The target is the KEOPS complex Pcc1-like subunit from Archaea.

Target sequence: MAGALEANSTIELTFRNFETARIVHDSLKPEELLPKGTRVEVKINLRKNNLSLDINAKDTAALRATINSFLRWVAVARDMTKV

Starting antibody Fv, with each chain numbered sequentially: VH: QVQLVQSGAEVKKPGSSVKVSCKASGGTLSKYTIGWVRQAPGQGLEWVGSVIPLLEIENYARKFQGRVTITADKSSNIAYMELTSLRFEDTAVYYCARSGEWKEKGFELEFSHELEVWGQGTTVTVSS VL: QSALTQPPSASGSPGQSVTISCTGTYNDVKDFELVSWYQQHAGKVPKLMIFEVSKRPSGVPDRFSGSKSGNTASLTVSGLQAEDEADYYCSSFLLSSFREVFGGGTKLTVL

Structure prediction before any mutation:
């Protein structure tokens, strides 16, 4: 079942500096447990200034929606740094 | 309408660096993906990388990882691509391009990837 | 080296239809959601013709259409005209890696 209806992605977001990546990571970490409106699993990992998002969604539409939702959160978290 | 105006042609030696600028006039860079695409003489288009100024995020083709830095200054509407450790095969026309606008839709930020507006290109020649 | 394979050339007579293919080598279907097509006349900058597989930017005539099936995207040019003679590149924004790739290009000749 899982393979036929799943869309998997590993997305690396490279930030200009480590402090921004860390703040974004910490702001996004709670979302690993509560994907909105979809059957989605997300794992978020930080290595230096690279934030890795491992996404497992039921289909490509859910994958795109999940990506767009996290980009919104990145924008919000980025605004909070006031850099 | 918006235009992307790039810096002038460069002749460089192997091992050196080049920094190409791309200024938007009649528009902004802030809510867009700014891509860099090159074309070697007689060859096809090759994606180098992108910057998303709104998010301060950069993406690079694996081939260029470690040699390229792509940045943008939202306040001046100028994007830059710097390529280091130049090789003869880096001889190409380098284009900057701006995507369609990223759209806010409720709890989503819908990214755009299509390269809609193109600069005139900057010829970089690497020769001894 | 291109992860997207295009035929190096295609041709047709005025008024005919021509289809140019763009095939991924190891992709799953998610890497063909965000396919774009670019037209480049000799000595000119590329021009976006199709994005998101089948959408046309404002100002692009509807005789240019895009589609996909599995890991193959297609650009169809109907009602072929002399000015359609150009190089055509597909590109895909890979959802799997958040990176972009271009095909090797197809030279379209109008006979």
């Amino acid at each position: 079942m899982a393979g036929a209806l799943e869309a998997n992605s590993t997305i690396e977001l490279t930030f200009r500096n480590f402090e921004t990546a860390r703040i974004v990571h910490d702001s996004l970490k709670p979302e690993e447990l509560l994907p909105k409106g979809t059957r989605v699993e997300v794992k978020i990992n930080l290595r230096k200034n690279n934030l890795s998002l491992d996404i497992n969604a039921k289909d490509t539409a859910a994958l795109r929606a999940t990506i767009n939702s996290f980009l919104r959160w990145v924008a919000v978290a980025r605004d909070m740094t006031k850099v | 309408q918006v235009q992307l105006v790039q810096s002038g042609a460069e002749v460089k030696k192997p091992g050196s660096s080049v920094k190409v600028s791309c200024k938007a006039s009649g528009g902004t860079l802030s809510k867009y993906t700014i891509g860099w695409v090159r074309q070697a003489p007689g060859q096809g288009l090759e994606w180098v990388g992108s910057v998303i100024p709104l998010l301060e995020i950069e993406n690079y083709a694996r081939k260029f990882q470690g040699r390229v830095t792509i940045t943008a200054d939202k306040s001046s509407n100028i994007a830059y691509m710097e390529l280091t450790s130049l090789r003869f095969e880096d001889t190409a026309v380098y284009y900057c391009a701006r995507s369609g606008e990223w759209k806010e839709k409720g709890f989503e930020l819908e990214f755009s990837h299509e390269l809609e507006v193109w600069g005139q290109g900057t010829t970089v020649t690497v020769s001894s | 080296q291109s992860a997207l394979t295009q035929p190096p050339s295609a041709s047709g007579s005025p008024g005919q239809s021509v289809t140019i293919s763009c095939t991924g080598t190891y992709n799953d279907v998610k890497d063909f959601e965000l396919v774009s097509w670019y037209q480049q006349h000799a000595g000119k900058v590329p021009k976006l013709m199709i994005f998101e597989v089948s959408k046309r930017p404002s100002g692009v005539p509807d005789r240019f259409s895009g589609s996909k099936s599995g890991n193959t995207a297609s650009l169809t040019v109907s009602g072929l005209q002399a000015e359609d003679e150009a190089d055509y590149y597909c590109s895909s924004f890979l959802l799997s890696s958040f990176r972009e790739v271009f095909g090797g290009g197809t030279k379209l000749t109008v006979l």

All structures are computed, as is every judgment that a mutation strengthens, weakens or preserves binding; nothing is measured.

Heavy Phe111Pro with light Phe98Tyr is predicted to be favorable for binding. In CDR-H3, the smaller proline keeps the contact with target Leu71 but gives up Ile67. The CDR-L3 tyrosine takes up target Ile67 while still resting on Ile11 and Leu13, so this hydrophobic patch stays covered. Heavy Glu110 also gains a salt bridge to target Arg64. The mutant becomes the current lead, with neither mutation separately credited.

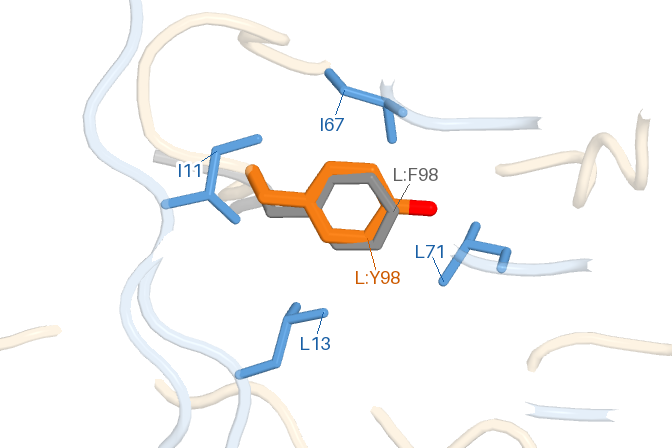
Light Phe98Tyr, with the old side chain in gray, the new one in orange, and target Ile11, Leu13, Ile67 and Leu71 in blue. Throughout, dashed lines are the polar contacts of just the one model drawn; the text goes by what most predictions agree on, which may be fewer bonds.

In the light Leu34Arg and Tyr98Lys mutant, predicted binding is far weaker than in the current lead. No reliable pose emerges, so the new contacts are unknown. Light Leu34 only grazes target Arg64, whereas light Tyr98 covers the hydrophobic patch. Positive charge is plausibly unwelcome at either site.

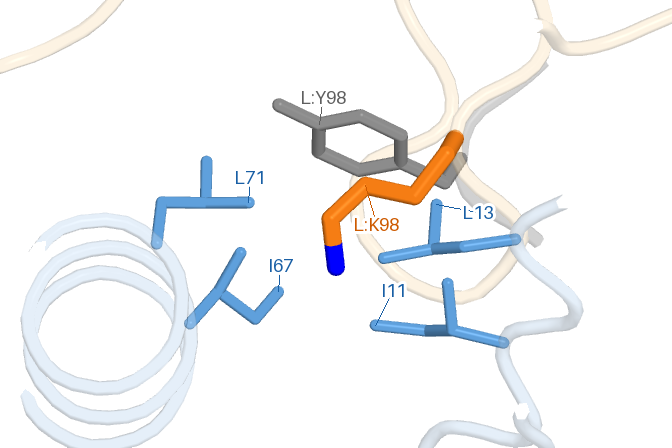
Light Tyr98Lys, laid onto the current lead's pose, with target Ile11, Leu13, Ile67 and Leu71.

With heavy Gly106Asn and Glu108Thr, the antibody is predicted to bind less tightly. The asparagine, like the glycine, only brushes target Arg72, while the threonine keeps target Asn68 and trades Ala65 for Ser69. Losses elsewhere, including the hydrogen bond from the heavy Ala72 backbone to target Arg16, suggest a shift extending beyond CDR-H3.

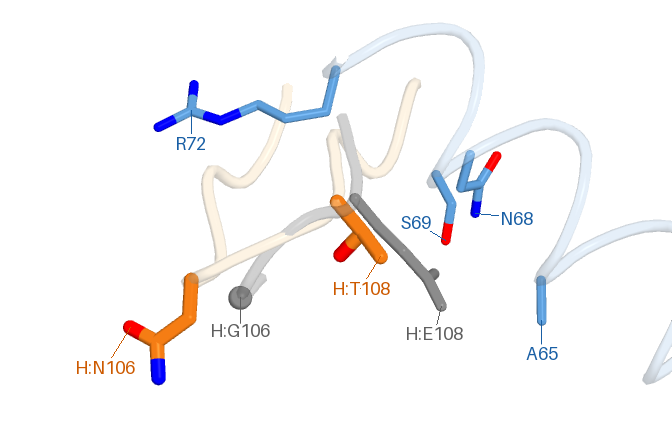
Heavy Glu108Thr and Gly106Asn with target Ala65, Asn68, Ser69 and Arg72.

For heavy Phe107Gly with Leu109Lys, the computed binding outlook is negative. In the current lead, heavy Phe107 touches target Ser69, and heavy Leu109 lies against target Arg72 and shares a backbone hydrogen bond with target Asn68. Neither replacement holds a steady contact, and the heavy Glu104 salt bridge to target Arg72 disappears. Lysine may be repelled by that arginine.

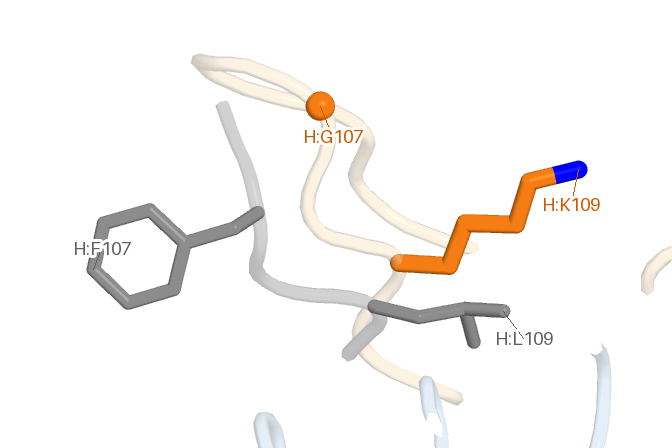
Heavy Phe107Gly and Leu109Lys, with the earlier binder laid onto the new pose.

Heavy Glu108Leu with Glu110Asn is predicted to be strongly unfavorable for binding. The leucine leaves target Ala65 and Asn68 and merely skims Arg72. The asparagine hydrogen-bonds to target Arg64 and Asn68 but cannot keep the salt bridge. Removing negative charge beside an arginine-bearing helix may be costly, as may the accompanying loss of the backbone hydrogen bond between heavy Glu56 and target Arg16.

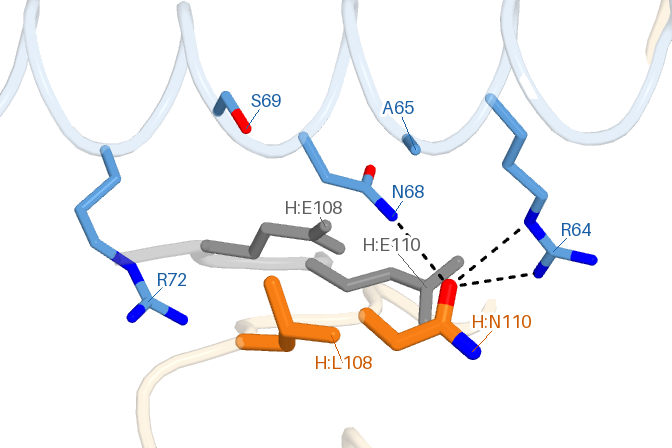
Heavy Glu110Asn and Glu108Leu with target Arg64, Ala65, Asn68, Ser69 and Arg72.

In the heavy Leu109Gln and light Asp31Asn mutant, modelled binding is weaker than in the current lead. Light residue 31 stays marginal to target Thr60. The polar glutamine loses leucine's backbone bond to target Asn68 and its packing against Arg72, and CDR-H2 loses its backbone bonds to target Thr14 and Arg16. Like the lysine result, this suggests that heavy position 109 prefers a nonpolar side chain.

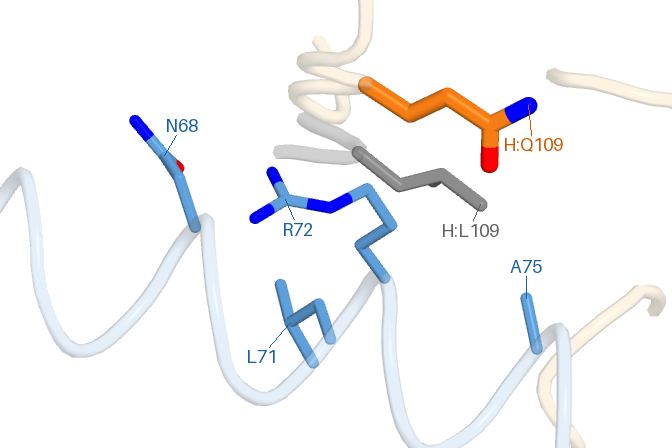
Heavy Leu109Gln with target Asn68, Leu71, Arg72 and Ala75.

With heavy Leu54Val and Pro111Phe, the antibody is expected to bind far less tightly. Local contacts explain little: the CDR-H2 valine keeps the backbone hydrogen bond to target Arg78, and the restored phenylalanine still meets target Leu71. However, heavy Glu56 and Ala72 lose their hydrogen bonds to target Arg16, so the bulkier ring or the branched valine may change how the antibody sits.

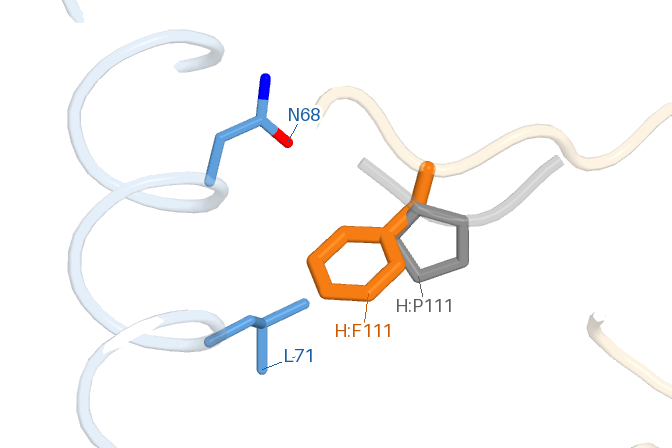
Heavy Pro111Phe with target Asn68 and Leu71.

The predicted binding outlook for heavy Glu56Ile with Phe107Val is negative. Isoleucine still leans on target Arg78 but lacks glutamate's salt bridges to Arg16 and Arg78 and its backbone bond to Arg16. Neighboring CDR-H2 contacts with target Thr14 and Phe15 also go, and the valine makes only glancing contact around target Ser69. A nonpolar residue probably suits the space between the arginines poorly.

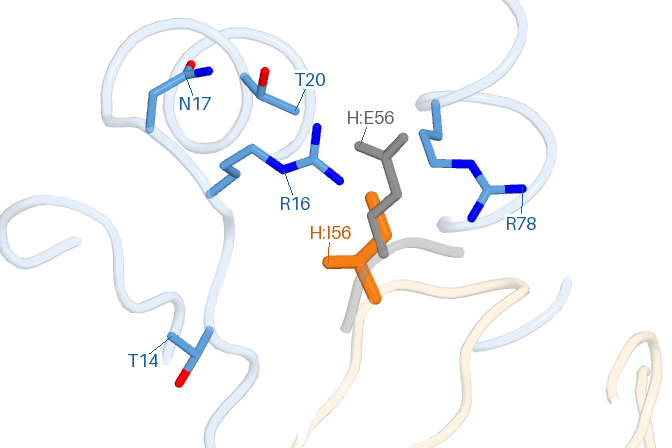
Heavy Glu56Ile with target Thr14, Arg16, Asn17, Thr20 and Arg78.

Light Ser97Gly with Tyr98Asp is computed to be highly unfavorable for binding. The mutant cannot be placed on the target with confidence. Aspartate would put a charge where the ring covers target Ile11, Leu13 and Ile67, much as lysine would. The serine has only slight contact with target Ser9 to Ile11, but glycine could also loosen CDR-L3.

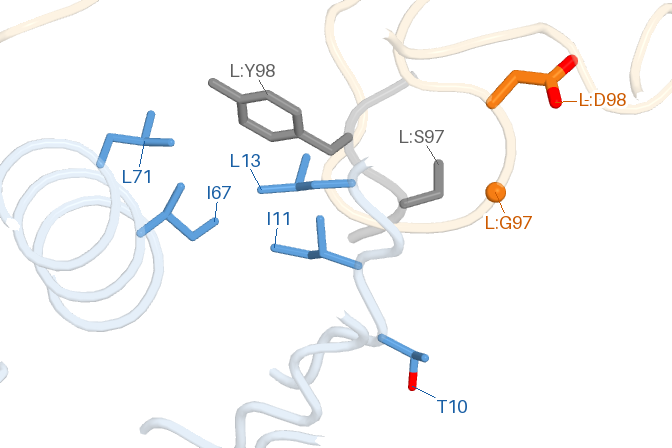
Light Tyr98Asp and Ser97Gly, laid onto the current lead's pose, with target Thr10, Ile11, Leu13, Ile67 and Leu71.

In the heavy Glu104Asp and light Glu100Trp mutant, predicted binding is stronger than in the current lead. The shorter aspartate keeps the salt bridge to target Arg72, and light residue 100 has no stable target contact before or after. The benefit may be indirect: heavy Asn59, Trp102 and Gly106 gain contacts with target Leu13, Leu71 and Arg72, respectively. Losses include the heavy Glu110 salt bridge to target Arg64, which therefore seems dispensable. Both mutations are carried forward.

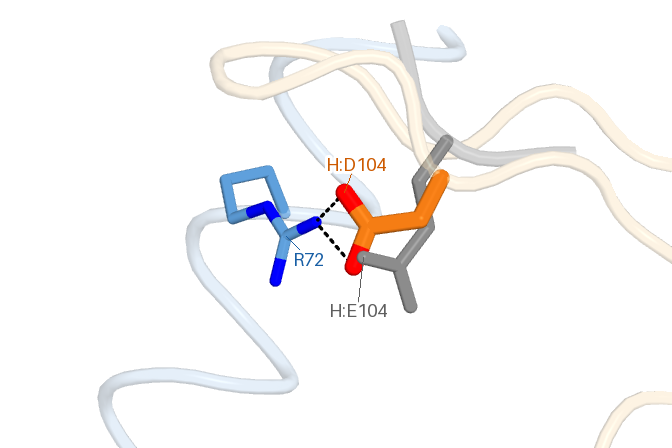
Heavy Glu104Asp with target Arg72.

With heavy Leu55Ile and light Ser97Gly, the antibody is predicted to bind much less tightly. Isoleucine retains target Val74 and Ala75 but no longer reaches Leu71, and heavy Lys74 comes close to the like-charged target Lys82. The glycine skims target Ser9 and Thr10 as serine does. Leucine's shape may matter, but both mutants carrying light Ser97Gly fare badly, so loop flexibility is also a candidate.

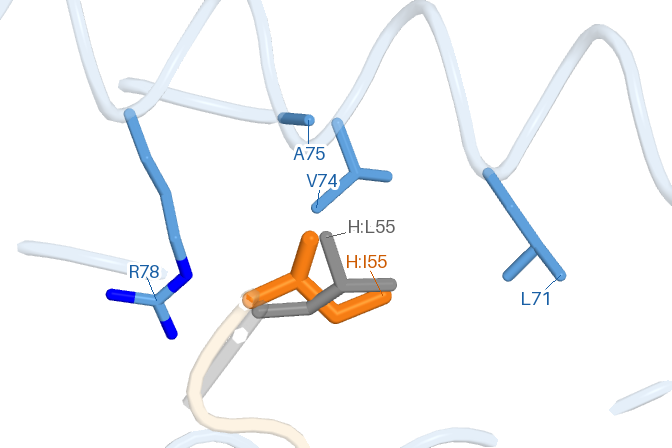
Heavy Leu55Ile with target Leu71, Val74, Ala75 and Arg78.

For heavy Asn59Trp with light Glu33Asp, the computed binding outlook is positive. The CDR-H2 tryptophan meets target Leu13 as asparagine does, while the shortened CDR-L1 side chain loses a faint contact with target Arg64. The contact partners alone do not explain the gain, although a broad indole ring plausibly covers leucine better than a small amide. This mutant becomes the current lead.

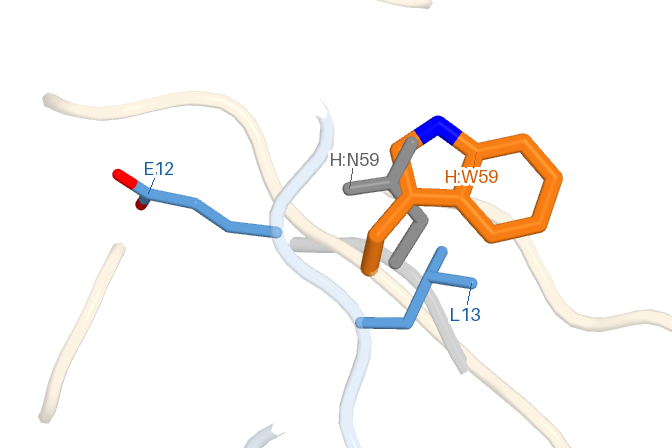
Heavy Asn59Trp with target Glu12 and Leu13.

Heavy Phe107Ala with Leu109Ile is predicted to be neutral for binding. The phenylalanine now only grazes the target helix, and alanine does the same. Unlike lysine or glutamine, isoleucine preserves the backbone bond to target Asn68 and the packing against Leu71 and Arg72, consistent with a need for an aliphatic side chain. The current lead is retained.

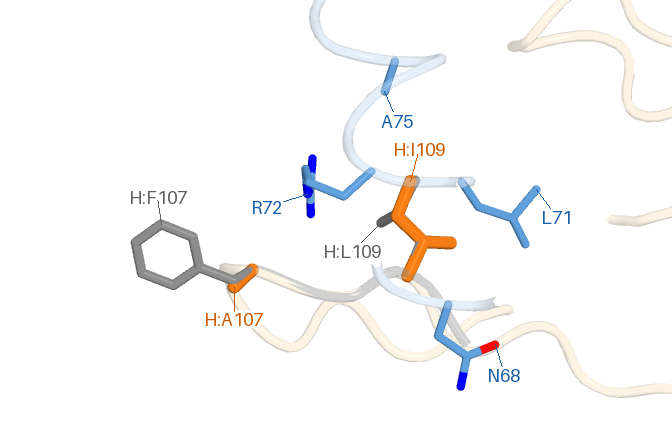
Heavy Leu109Ile and Phe107Ala with target Asn68, Leu71, Arg72 and Ala75.

In the light Lys30Gly and Tyr98Phe mutant, modelled binding is about as strong as in the current lead. The lysine has no steady contact to lose, and glycine only brushes target Thr60 and Arg64. Phenylalanine keeps target Ile11 and Ile67 and adds Leu13, suggesting that the ring matters more than the hydroxyl. Neither mutation is kept.

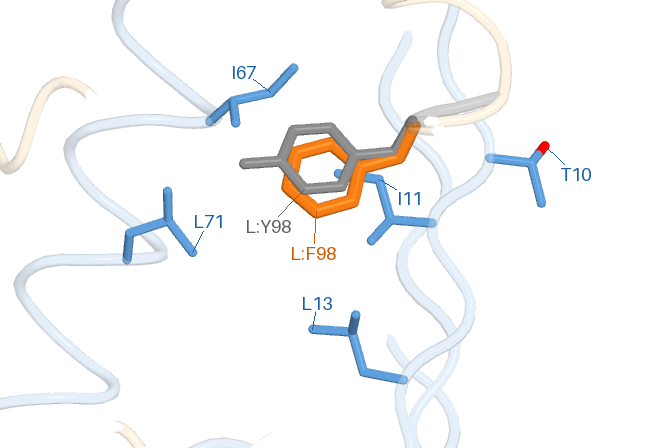
Light Tyr98Phe with target Thr10, Ile11, Leu13, Ile67 and Leu71.

With heavy Leu54Pro and Leu55Ser, the antibody is expected to bind far less tightly. The backbone hydrogen bond to target Arg78 passes from heavy position 54 to 55, but serine does not replace leucine's packing against target Leu71, Val74 and Ala75. Heavy Glu56 also loses its backbone bond to target Arg16. Lost hydrophobic cover and distortion of CDR-H2 by proline may both contribute.

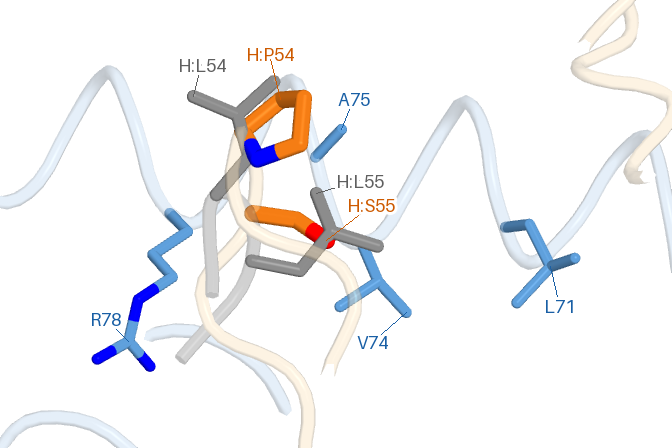
Heavy Leu55Ser and Leu54Pro with target Leu71, Val74, Ala75 and Arg78.

The predicted binding outlook for the reversions heavy Trp59Asn and Pro111Phe is strongly negative. Asparagine leaves target Leu13 and scarcely reaches Glu12. Phenylalanine keeps target Leu71, but heavy Leu109 loses it, and the heavy Glu56 backbone bond to target Arg16 breaks. Both mutants restoring this phenylalanine fare much worse, which points toward proline without isolating its effect.

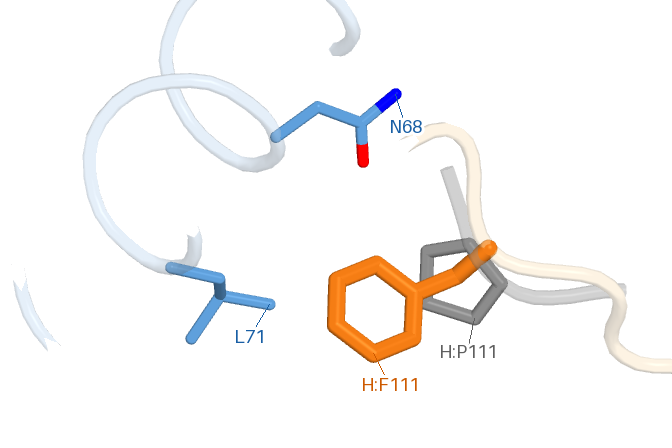
Heavy Pro111Phe with target Asn68 and Leu71.

Heavy Glu56Gln with Glu108Ser is computed to be neutral for binding. Glutamine keeps the backbone bond to target Arg16 and lies against both Arg16 and Arg78. Serine holds target Asn68 while releasing Ala65. Neither negative charge appears essential in this setting, and the current lead is unchanged.

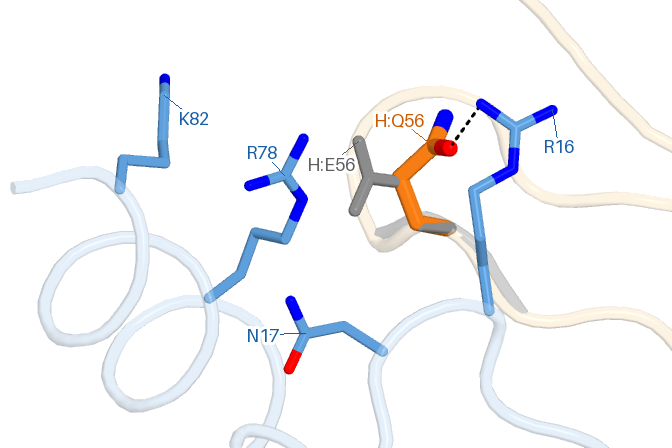
Heavy Glu56Gln with target Arg16, Asn17, Arg78 and Lys82.

In the heavy Glu56Asp and light Tyr98Phe mutant, predicted binding roughly matches that of the current lead. Aspartate retains the backbone bond to target Arg16 and adds a salt bridge to Arg78, while phenylalanine again covers target Ile11, Leu13 and Ile67. The added contacts bring no clear benefit, and the mutations are not carried forward.

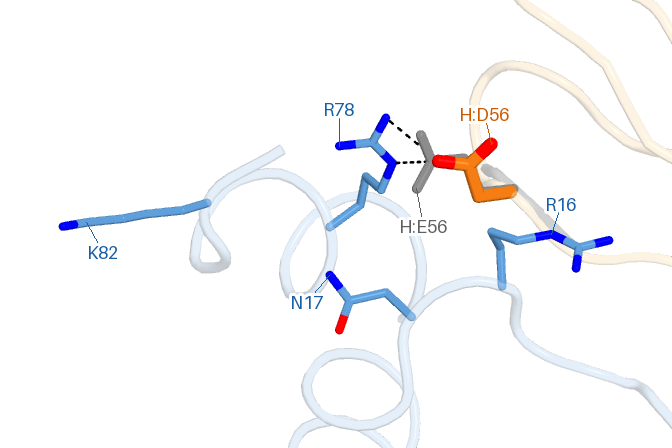
Heavy Glu56Asp with target Arg16, Asn17, Arg78 and Lys82.

The best design overall carries heavy Asn59Trp, Glu104Asp and Phe111Pro with light Glu33Asp, Phe98Tyr and Glu100Trp. Its interface is modelled with confidence, and it is predicted to bind far better than the starting antibody.

Final sequence: VH: QVQLVQSGAEVKKPGSSVKVSCKASGGTLSKYTIGWVRQAPGQGLEWVGSVIPLLEIEWYARKFQGRVTITADKSSNIAYMELTSLRFEDTAVYYCARSGEWKDKGFELEPSHELEVWGQGTTVTVSS VL: QSALTQPPSASGSPGQSVTISCTGTYNDVKDFDLVSWYQQHAGKVPKLMIFEVSKRPSGVPDRFSGSKSGNTASLTVSGLQAEDEADYYCSSFLLSSYRWVFGGGTKLTVL

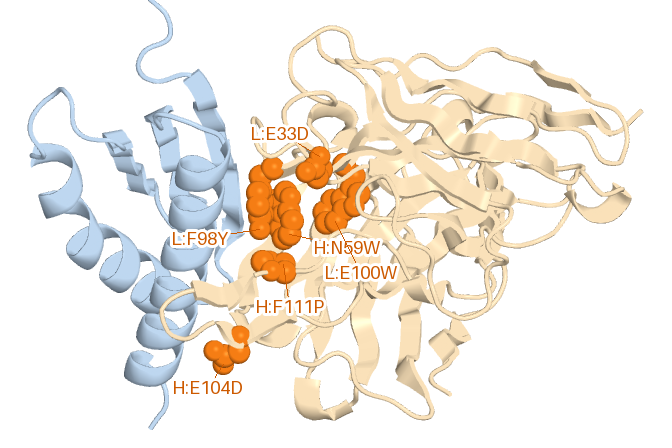
The whole final complex, with the target in pale blue, the binder in pale orange and side chains that differ from the start as orange spheres.

The predictions favor a binder that covers the target's hydrophobic strand and helix surface with nonpolar side chains. This means tyrosine or phenylalanine at light 98 against target Ile11 and Ile67, tryptophan at heavy 59 against target Leu13, and leucine at heavy 55 against target Leu71, Val74 and Ala75. Leucine or isoleucine at heavy 109 and proline at heavy 111 complete the cover of target Leu71. Because the mutations come in pairs, these preferences are inferences.

Around that core, the favored designs keep backbone hydrogen bonds from light Leu95 and Ser96 to target Ser9 and Thr10, from CDR-H2 to target Thr14, Arg16 and Arg78, and from heavy 109 to target Asn68. Heavy 56 accepts glutamate, aspartate or glutamine, whereas loss of its backbone bond repeatedly accompanies weaker predicted binding. An acidic residue at heavy 104 pairs with target Arg72, and there is room for alanine at heavy 107, serine at heavy 108 or glycine at light 30.

The predictions disfavor mutants with a charge at light 98, a polar side chain at heavy 55 or 109, isoleucine at heavy 55 or 56, or a return to phenylalanine at heavy 111. They also argue for caution with glycine at light 97, valine or proline at heavy 54, and removal of the acids at heavy 108 and 110 together.